# Design review: a nanobody against XisI

Target, the XisI protein from Oscillatoriales: MDRLKRYREIVQEVFTDYHQINQKSGSTTESALAFDQLQDQYLLLLMGWWKDERIKSVMIHIRLKDNKIWIEEDWTEEGVATDLLQKGIPPEEIVLAFHPPHLRQYSEFANAPRVTYGQSH

Starting nanobody (VHH): EVQLVESGGGLVQPGGSLTLSCAASGSTSRIYLMAWYRQAPGKKRELVAGIIINGRTNYMDSVKGRFTISRDNAKNSVYLQMNSLRAEDTAVYYCAARVIKSRGGFTFEEYWGQGTLVTVSS

The site on XisI included a hydrophobic patch of strand residues Leu44, Leu46 and Met59, bordered by Asn22 on a helix. It extended to Trp50, Lys51, Glu53 and Ile55, and to a loop carrying Trp75, Thr76 and Glu77. The nanobody's CDR3 reached all these areas, while CDR1 and CDR2 gathered around target Trp75.

All structures and binding changes here were computed, and none was checked by experiment. Numbering is sequential along each chain and follows no antibody scheme. Each candidate carried swaps in the binder and was compared with the incumbent, the best design so far.

## The surroundings of target Trp50 and Trp75

The first candidate carried F108L in CDR3, where phenylalanine lay against target Trp50 and Ile55. If this swap were made in the starting design, binding would probably be compromised, so it was dropped. Leucine touched the same residues, and the backbone of binder Phe106 gained a hydrogen bond to target Thr29. These contacts did not explain the decline.

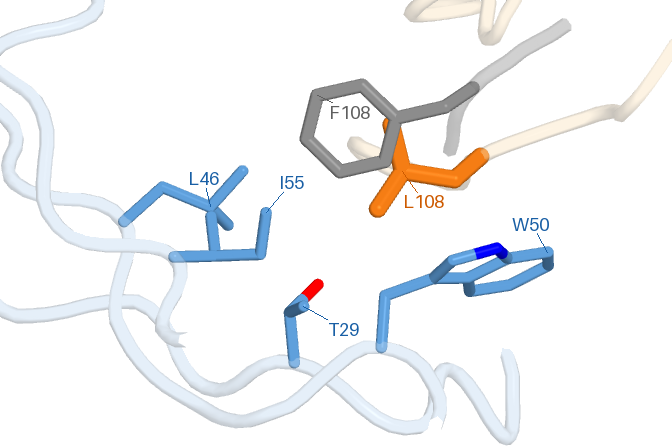
F108L, with the old side chain in gray, the new one in orange, and target Thr29, Leu46, Trp50 and Ile55 in blue. Each close-up shows one of several predicted models, with close polar atoms joined by dashes; the text goes by what most predictions agree on, which may be fewer bonds.

I53Y replaced a CDR2 isoleucine that rested on target Trp75. The predicted verdict was improved binding, and this candidate became the incumbent. Tyrosine kept that contact and also reached target Glu73, forming a hydrogen bond. An aromatic ring may suit the broad face of tryptophan better than a branched side chain does.

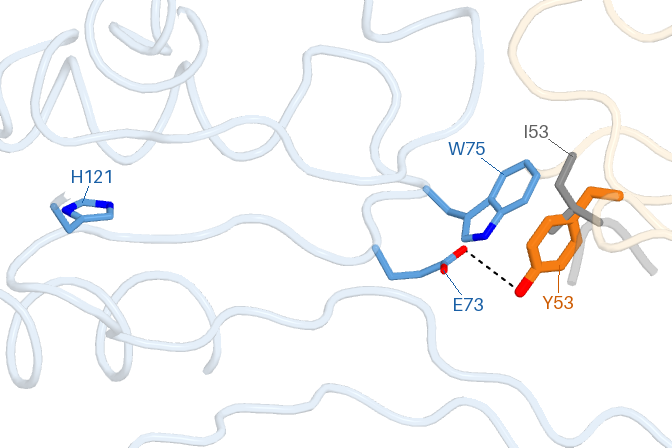
I53Y beside target Glu73, Trp75 and His121.

R98L changed a CDR3 arginine that touched target Trp50 and formed a salt bridge with target Glu53. The swap was computed to be favorable and was carried forward. Leucine gave up the salt bridge but stayed on Trp50, which gained binder Leu33 and Tyr37 as neighbors and lost Phe108. Leu33 also met target Glu53. A more nonpolar surround for the tryptophan plausibly outweighed the lost charge pair.

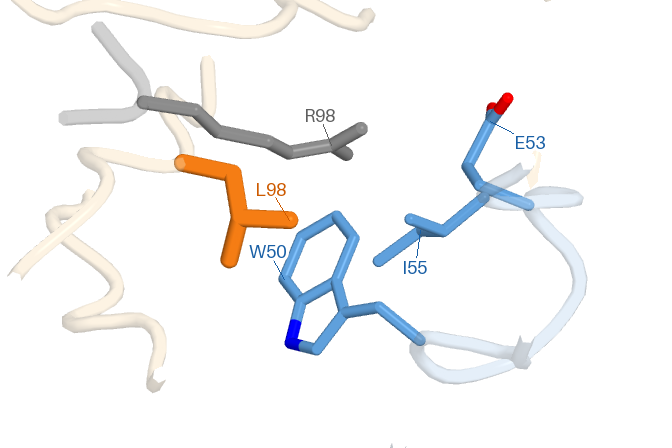
R98L with target Trp50, Glu53 and Ile55.

## CDR1 and the target helix

The next candidate paired R30I with G105T. Arg30 in CDR1 contacted target Trp75 and Glu77, while Gly105 in CDR3 grazed target helix residues Ile21, Asn22 and Ser25. Modelling suggested that the pair hindered recognition of XisI, and the incumbent stayed. Threonine settled against the helix, but isoleucine retained only Trp75, and binder Ser102 and Arg103 lost their hydrogen bonds to Glu77. A looser hold on that loop was a likely cause, though neither swap was isolated.

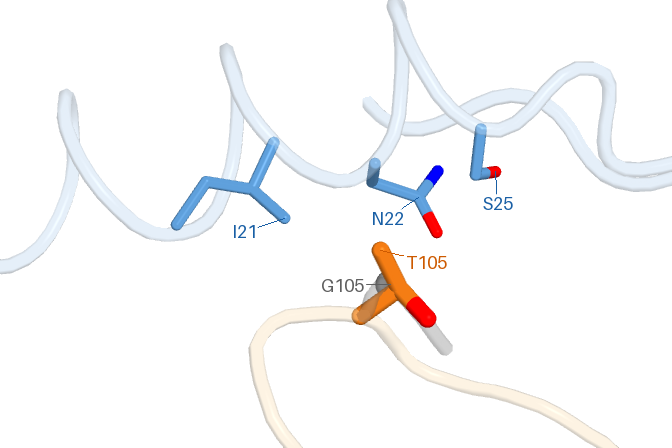
G105T beside target Ile21, Asn22 and Ser25.

S29E altered a CDR1 serine with no lasting target contact. The predicted binding outlook was neutral, and the swap was not kept. Glutamate found no stable partner either, which probably explained the small effect, although binder Ser102 lost a backbone hydrogen bond to target Glu77.

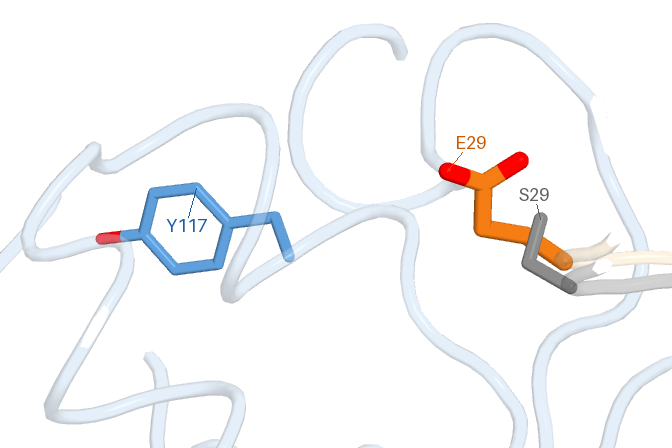
S29E shown with target Tyr117.

## Aromatic contacts across the three CDRs

Y53T and E110N came together. Binder Tyr53 leaned on target Trp75, while Glu110 in CDR3 lay against target Trp50, hydrogen-bonded to it and formed a salt bridge with target Lys51. In predicted binding, this variant was severely impaired and was set aside. Both new residues still touched their tryptophans, but the polar bonds at position 110 vanished. Binder Tyr32 also lost its hydrogen bond to target Ser57, and binder Trp112 left Trp50. Losing the ring, the charge or both could have been responsible.

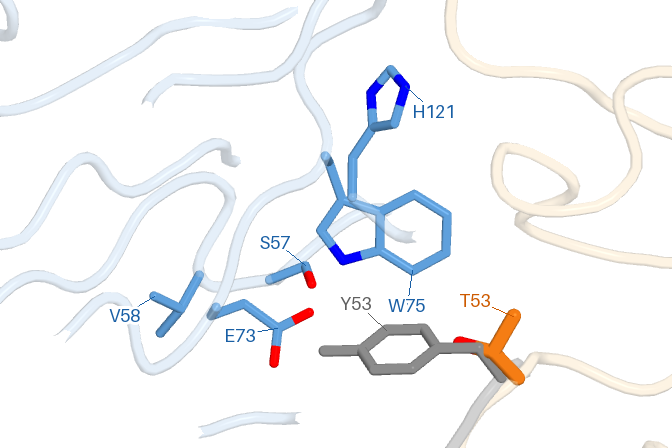
Y53T with target Ser57, Glu73 and Trp75.

Y32N was combined with F106Y. Tyr32 in CDR1 touched target Ile55, Ser57 and Trp75, with a hydrogen bond to Ser57. Phe106 in CDR3 sat among target Tyr18, Leu44, Leu46, Met59, Ile60 and Thr76, its backbone bonded to Asn22, Ser27 and Thr29. With both swaps, binding would be expected to suffer greatly, so neither was kept. Asparagine scarcely reached its neighbors. The new tyrosine stayed on the hydrophobic patch but lost Tyr18, Ile60, Thr76 and the Thr29 bond, and binder Ile100 left target Trp75. A shortened residue 32 and a hydroxyl in nonpolar surroundings were both plausible costs.

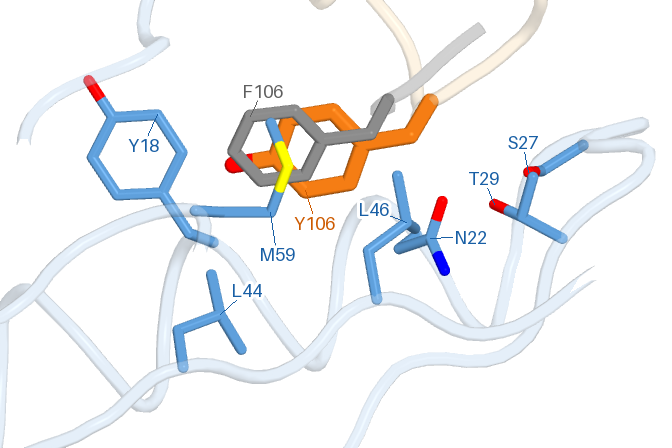
F106Y among target Tyr18, Asn22, Leu44, Leu46 and Met59.

Y53H exchanged the CDR2 ring that rested on target Trp75. The computed verdict was essentially unchanged binding, and tyrosine stayed. Histidine held Trp75 and hydrogen-bonded to target Ser57, while binder Tyr32 moved its hydrogen bond from Ser57 to the backbone of target Lys56. A smaller polar aromatic ring apparently served equally well.

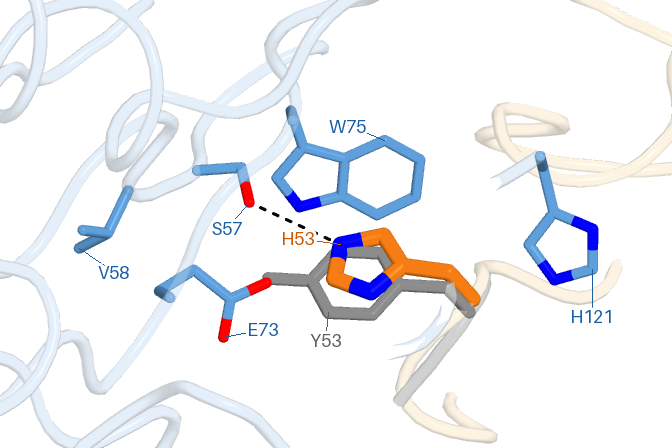
Y53H near target Ser57, Glu73 and Trp75.

## Target Trp50, Lys51 and Glu53

L33Q replaced a CDR1 leucine in contact with target Trp50 and Glu53. It had no appreciable predicted effect and was not adopted. Glutamine traded that packing for a hydrogen bond to Glu53, and binder Phe108 returned to Trp50 as binder Tyr37 withdrew. The gains and losses may have cancelled.

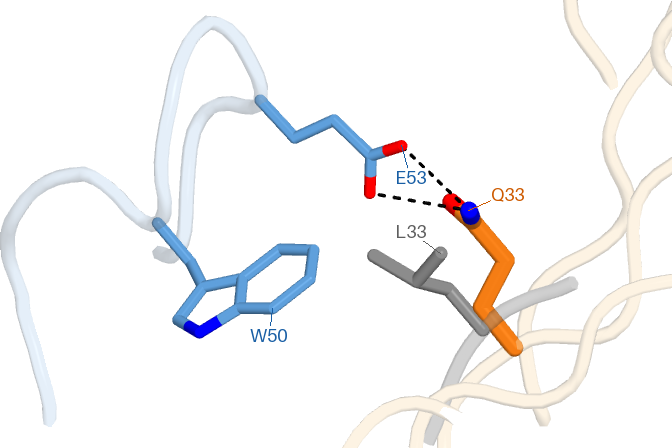
L33Q beside target Trp50 and Glu53.

N58S and L98V changed a CDR2 asparagine that brushed target Glu53 and the CDR3 leucine on target Trp50. Modelling suggested that recognition was about the same, so the incumbent remained. Serine hydrogen-bonded to Glu53 and valine kept Trp50, while binder Trp112 lost target Trp50 and Lys51. A smaller hydrophobic residue seemed acceptable at position 98, at least in this pairing.

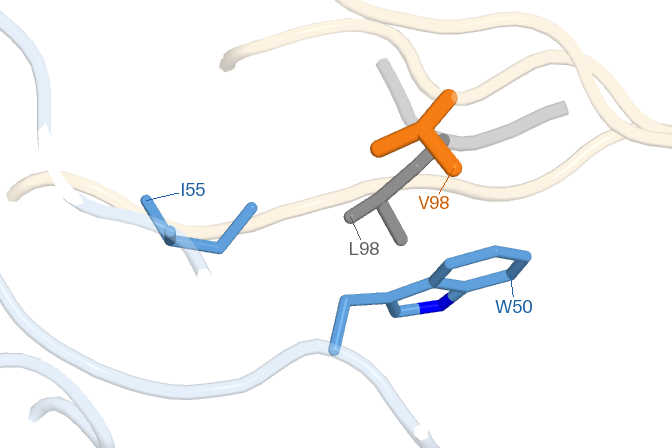
L98V with target Trp50 and Ile55.

E110W replaced the glutamate that bonded to target Trp50 and Lys51. The predicted outlook was strongly negative, and glutamate was retained. The new tryptophan touched Trp50 but made neither the hydrogen bond nor the salt bridge, and binder Leu98 lost contact with Trp50. Added bulk apparently could not substitute for a carboxylate paired with an indole NH and a lysine.

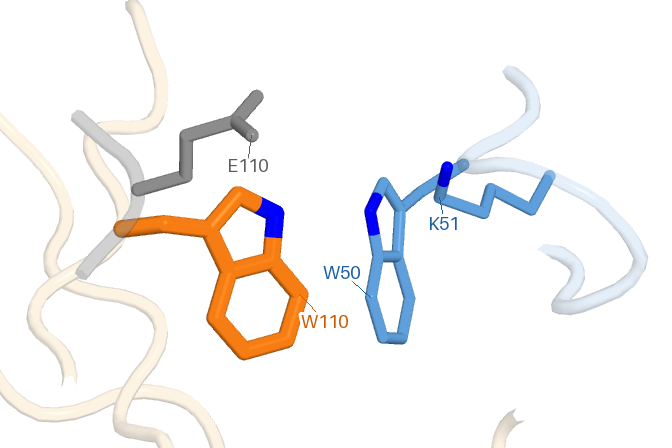
E110W beside target Trp50 and Lys51.

## CDR3 along the target strands

F108D accompanied E110I. Binder Phe108 lay against target Thr29, Leu46 and Ile55, and binder Glu110 held target Trp50 and Lys51. Binding-wise, the variant was predicted to be heavily impaired, and it was discarded. No reliable bound arrangement emerged, so its contacts could not be read. Placing a charge against nonpolar residues and removing one beside Lys51 might each have contributed.

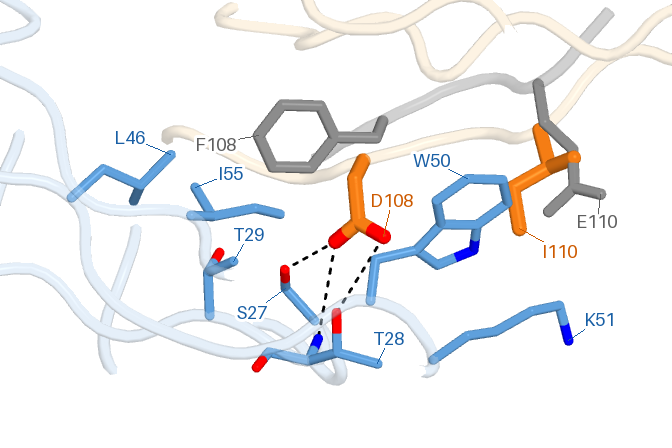
F108D and E110I with target Thr29, Leu46, Trp50, Lys51 and Ile55.

F106L and T107S altered the phenylalanine on the target's hydrophobic patch and a threonine that skimmed target Ser27. If both were made, binding would be expected to weaken, and the incumbent stood. Leucine kept only target Leu44, Met59 and the backbone bond to Asn22, while serine remained peripheral. Binder Arg103 also lost its backbone bond to target Glu77. Poorer filling of the patch was a reasonable explanation, although the swaps were not tested separately.

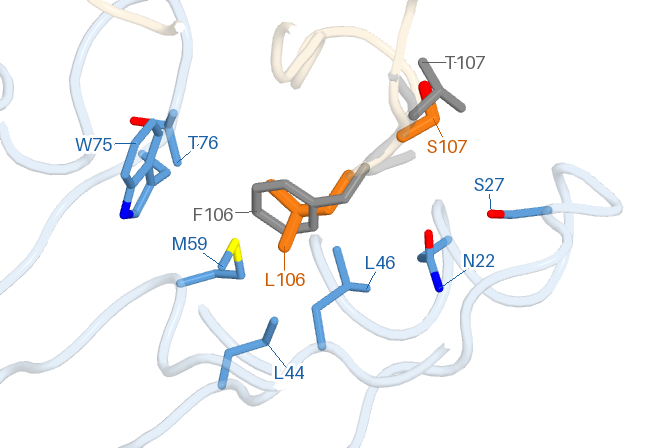
F106L and T107S with target Asn22, Ser27, Leu44, Leu46 and Met59.

## Target Glu77, Trp50 and Ile55

A96M and K101R changed a CDR3 alanine that hardly reached target Trp50 and a lysine salt-bridged to target Glu77. The predicted verdict was improved binding, and both entered the incumbent. Methionine lay against Trp50 as binder Leu33 and Tyr37 left it, arginine preserved the salt bridge, and binder Tyr53 gained a hydrogen bond to target Ser57. Methionine's reach or arginine's broader charged group could have helped, but the credit could not be divided.

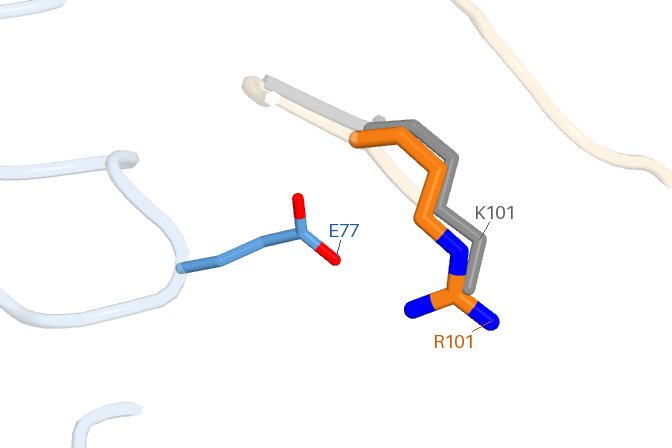
K101R beside target Glu77.

R30Y replaced the CDR1 arginine that touched target Trp75 and formed a salt bridge with target Glu77. Modelling suggested little effect on recognition, and arginine stayed. Tyrosine spread across target Trp75, Thr76 and Glu77 and hydrogen-bonded to the backbone of the latter two, perhaps compensating for the salt bridge.

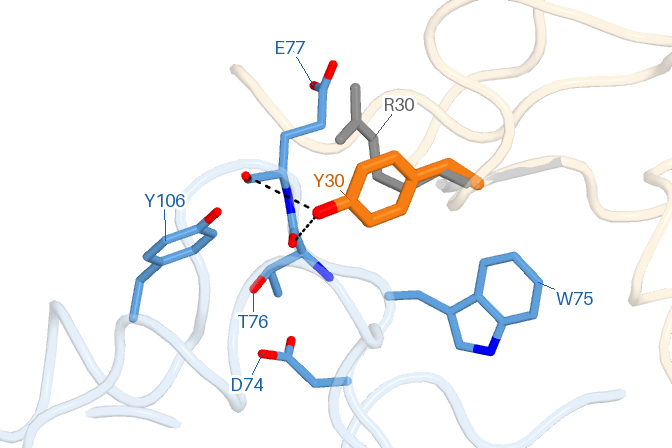
R30Y with target Trp75, Thr76 and Glu77.

F108L was tried again, with binder Phe108 now resting on target Leu46 and Ile55. The computed outlook was neutral, and phenylalanine was kept. Leucine touched target Thr29, Trp50 and Ile55, while binder Tyr32 and Glu110 gained hydrogen bonds to the target's Lys56 backbone and Trp50, respectively. The contrast with the first candidate suggested that this swap's cost depended on the surrounding residues.

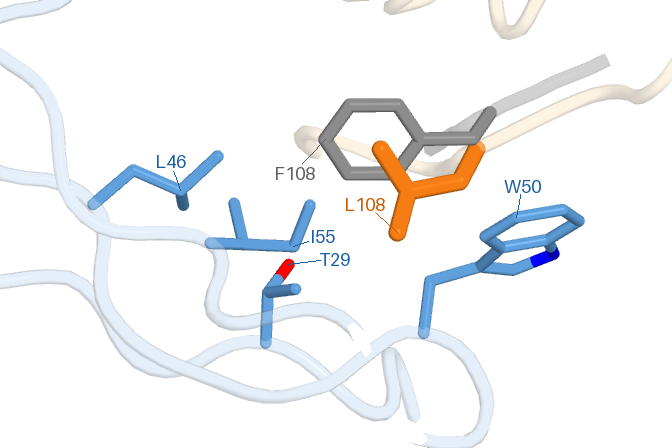
F108L with target Thr29, Leu46, Trp50 and Ile55.

## The whole interface

The best design carried I53Y, A96M, R98L and K101R. Its interface was modelled with confidence, and it was predicted to bind far better than the start.

Final nanobody: EVQLVESGGGLVQPGGSLTLSCAASGSTSRIYLMAWYRQAPGKKRELVAGIIYNGRTNYMDSVKGRFTISRDNAKNSVYLQMNSLRAEDTAVYYCMALVIRSRGGFTFEEYWGQGTLVTVSS

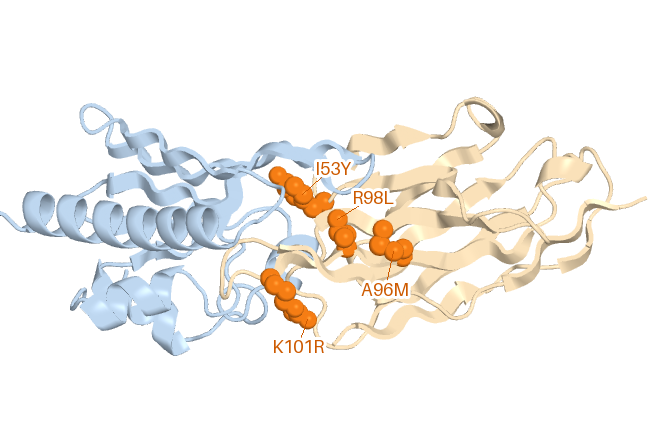
The final complex, with XisI in pale blue, the nanobody in pale orange and the side chains that differ from the start as orange spheres.

The predictions favored a binder with phenylalanine at 106 on the target's Leu44, Leu46 and Met59 patch, and glutamate at 110 beside target Trp50 and Lys51. They also favored a nonpolar residue at binder position 98 against Trp50, and tyrosine or histidine at 53 against target Trp75. Binder Met96 and Arg101 were favored as a pair, with residues 101 to 103 holding target Glu77 through charge and backbone hydrogen bonds.

Binder positions 29, 30 and 33 each tolerated a single swap, while phenylalanine was the safer choice at 108. The clearest change to avoid was replacing binder Glu110, since every candidate lacking it was predicted to bind far worse. Replacing binder Phe106, removing the rings at 32 or 53, and placing a charge at 108 also looked risky, though that evidence came from paired swaps.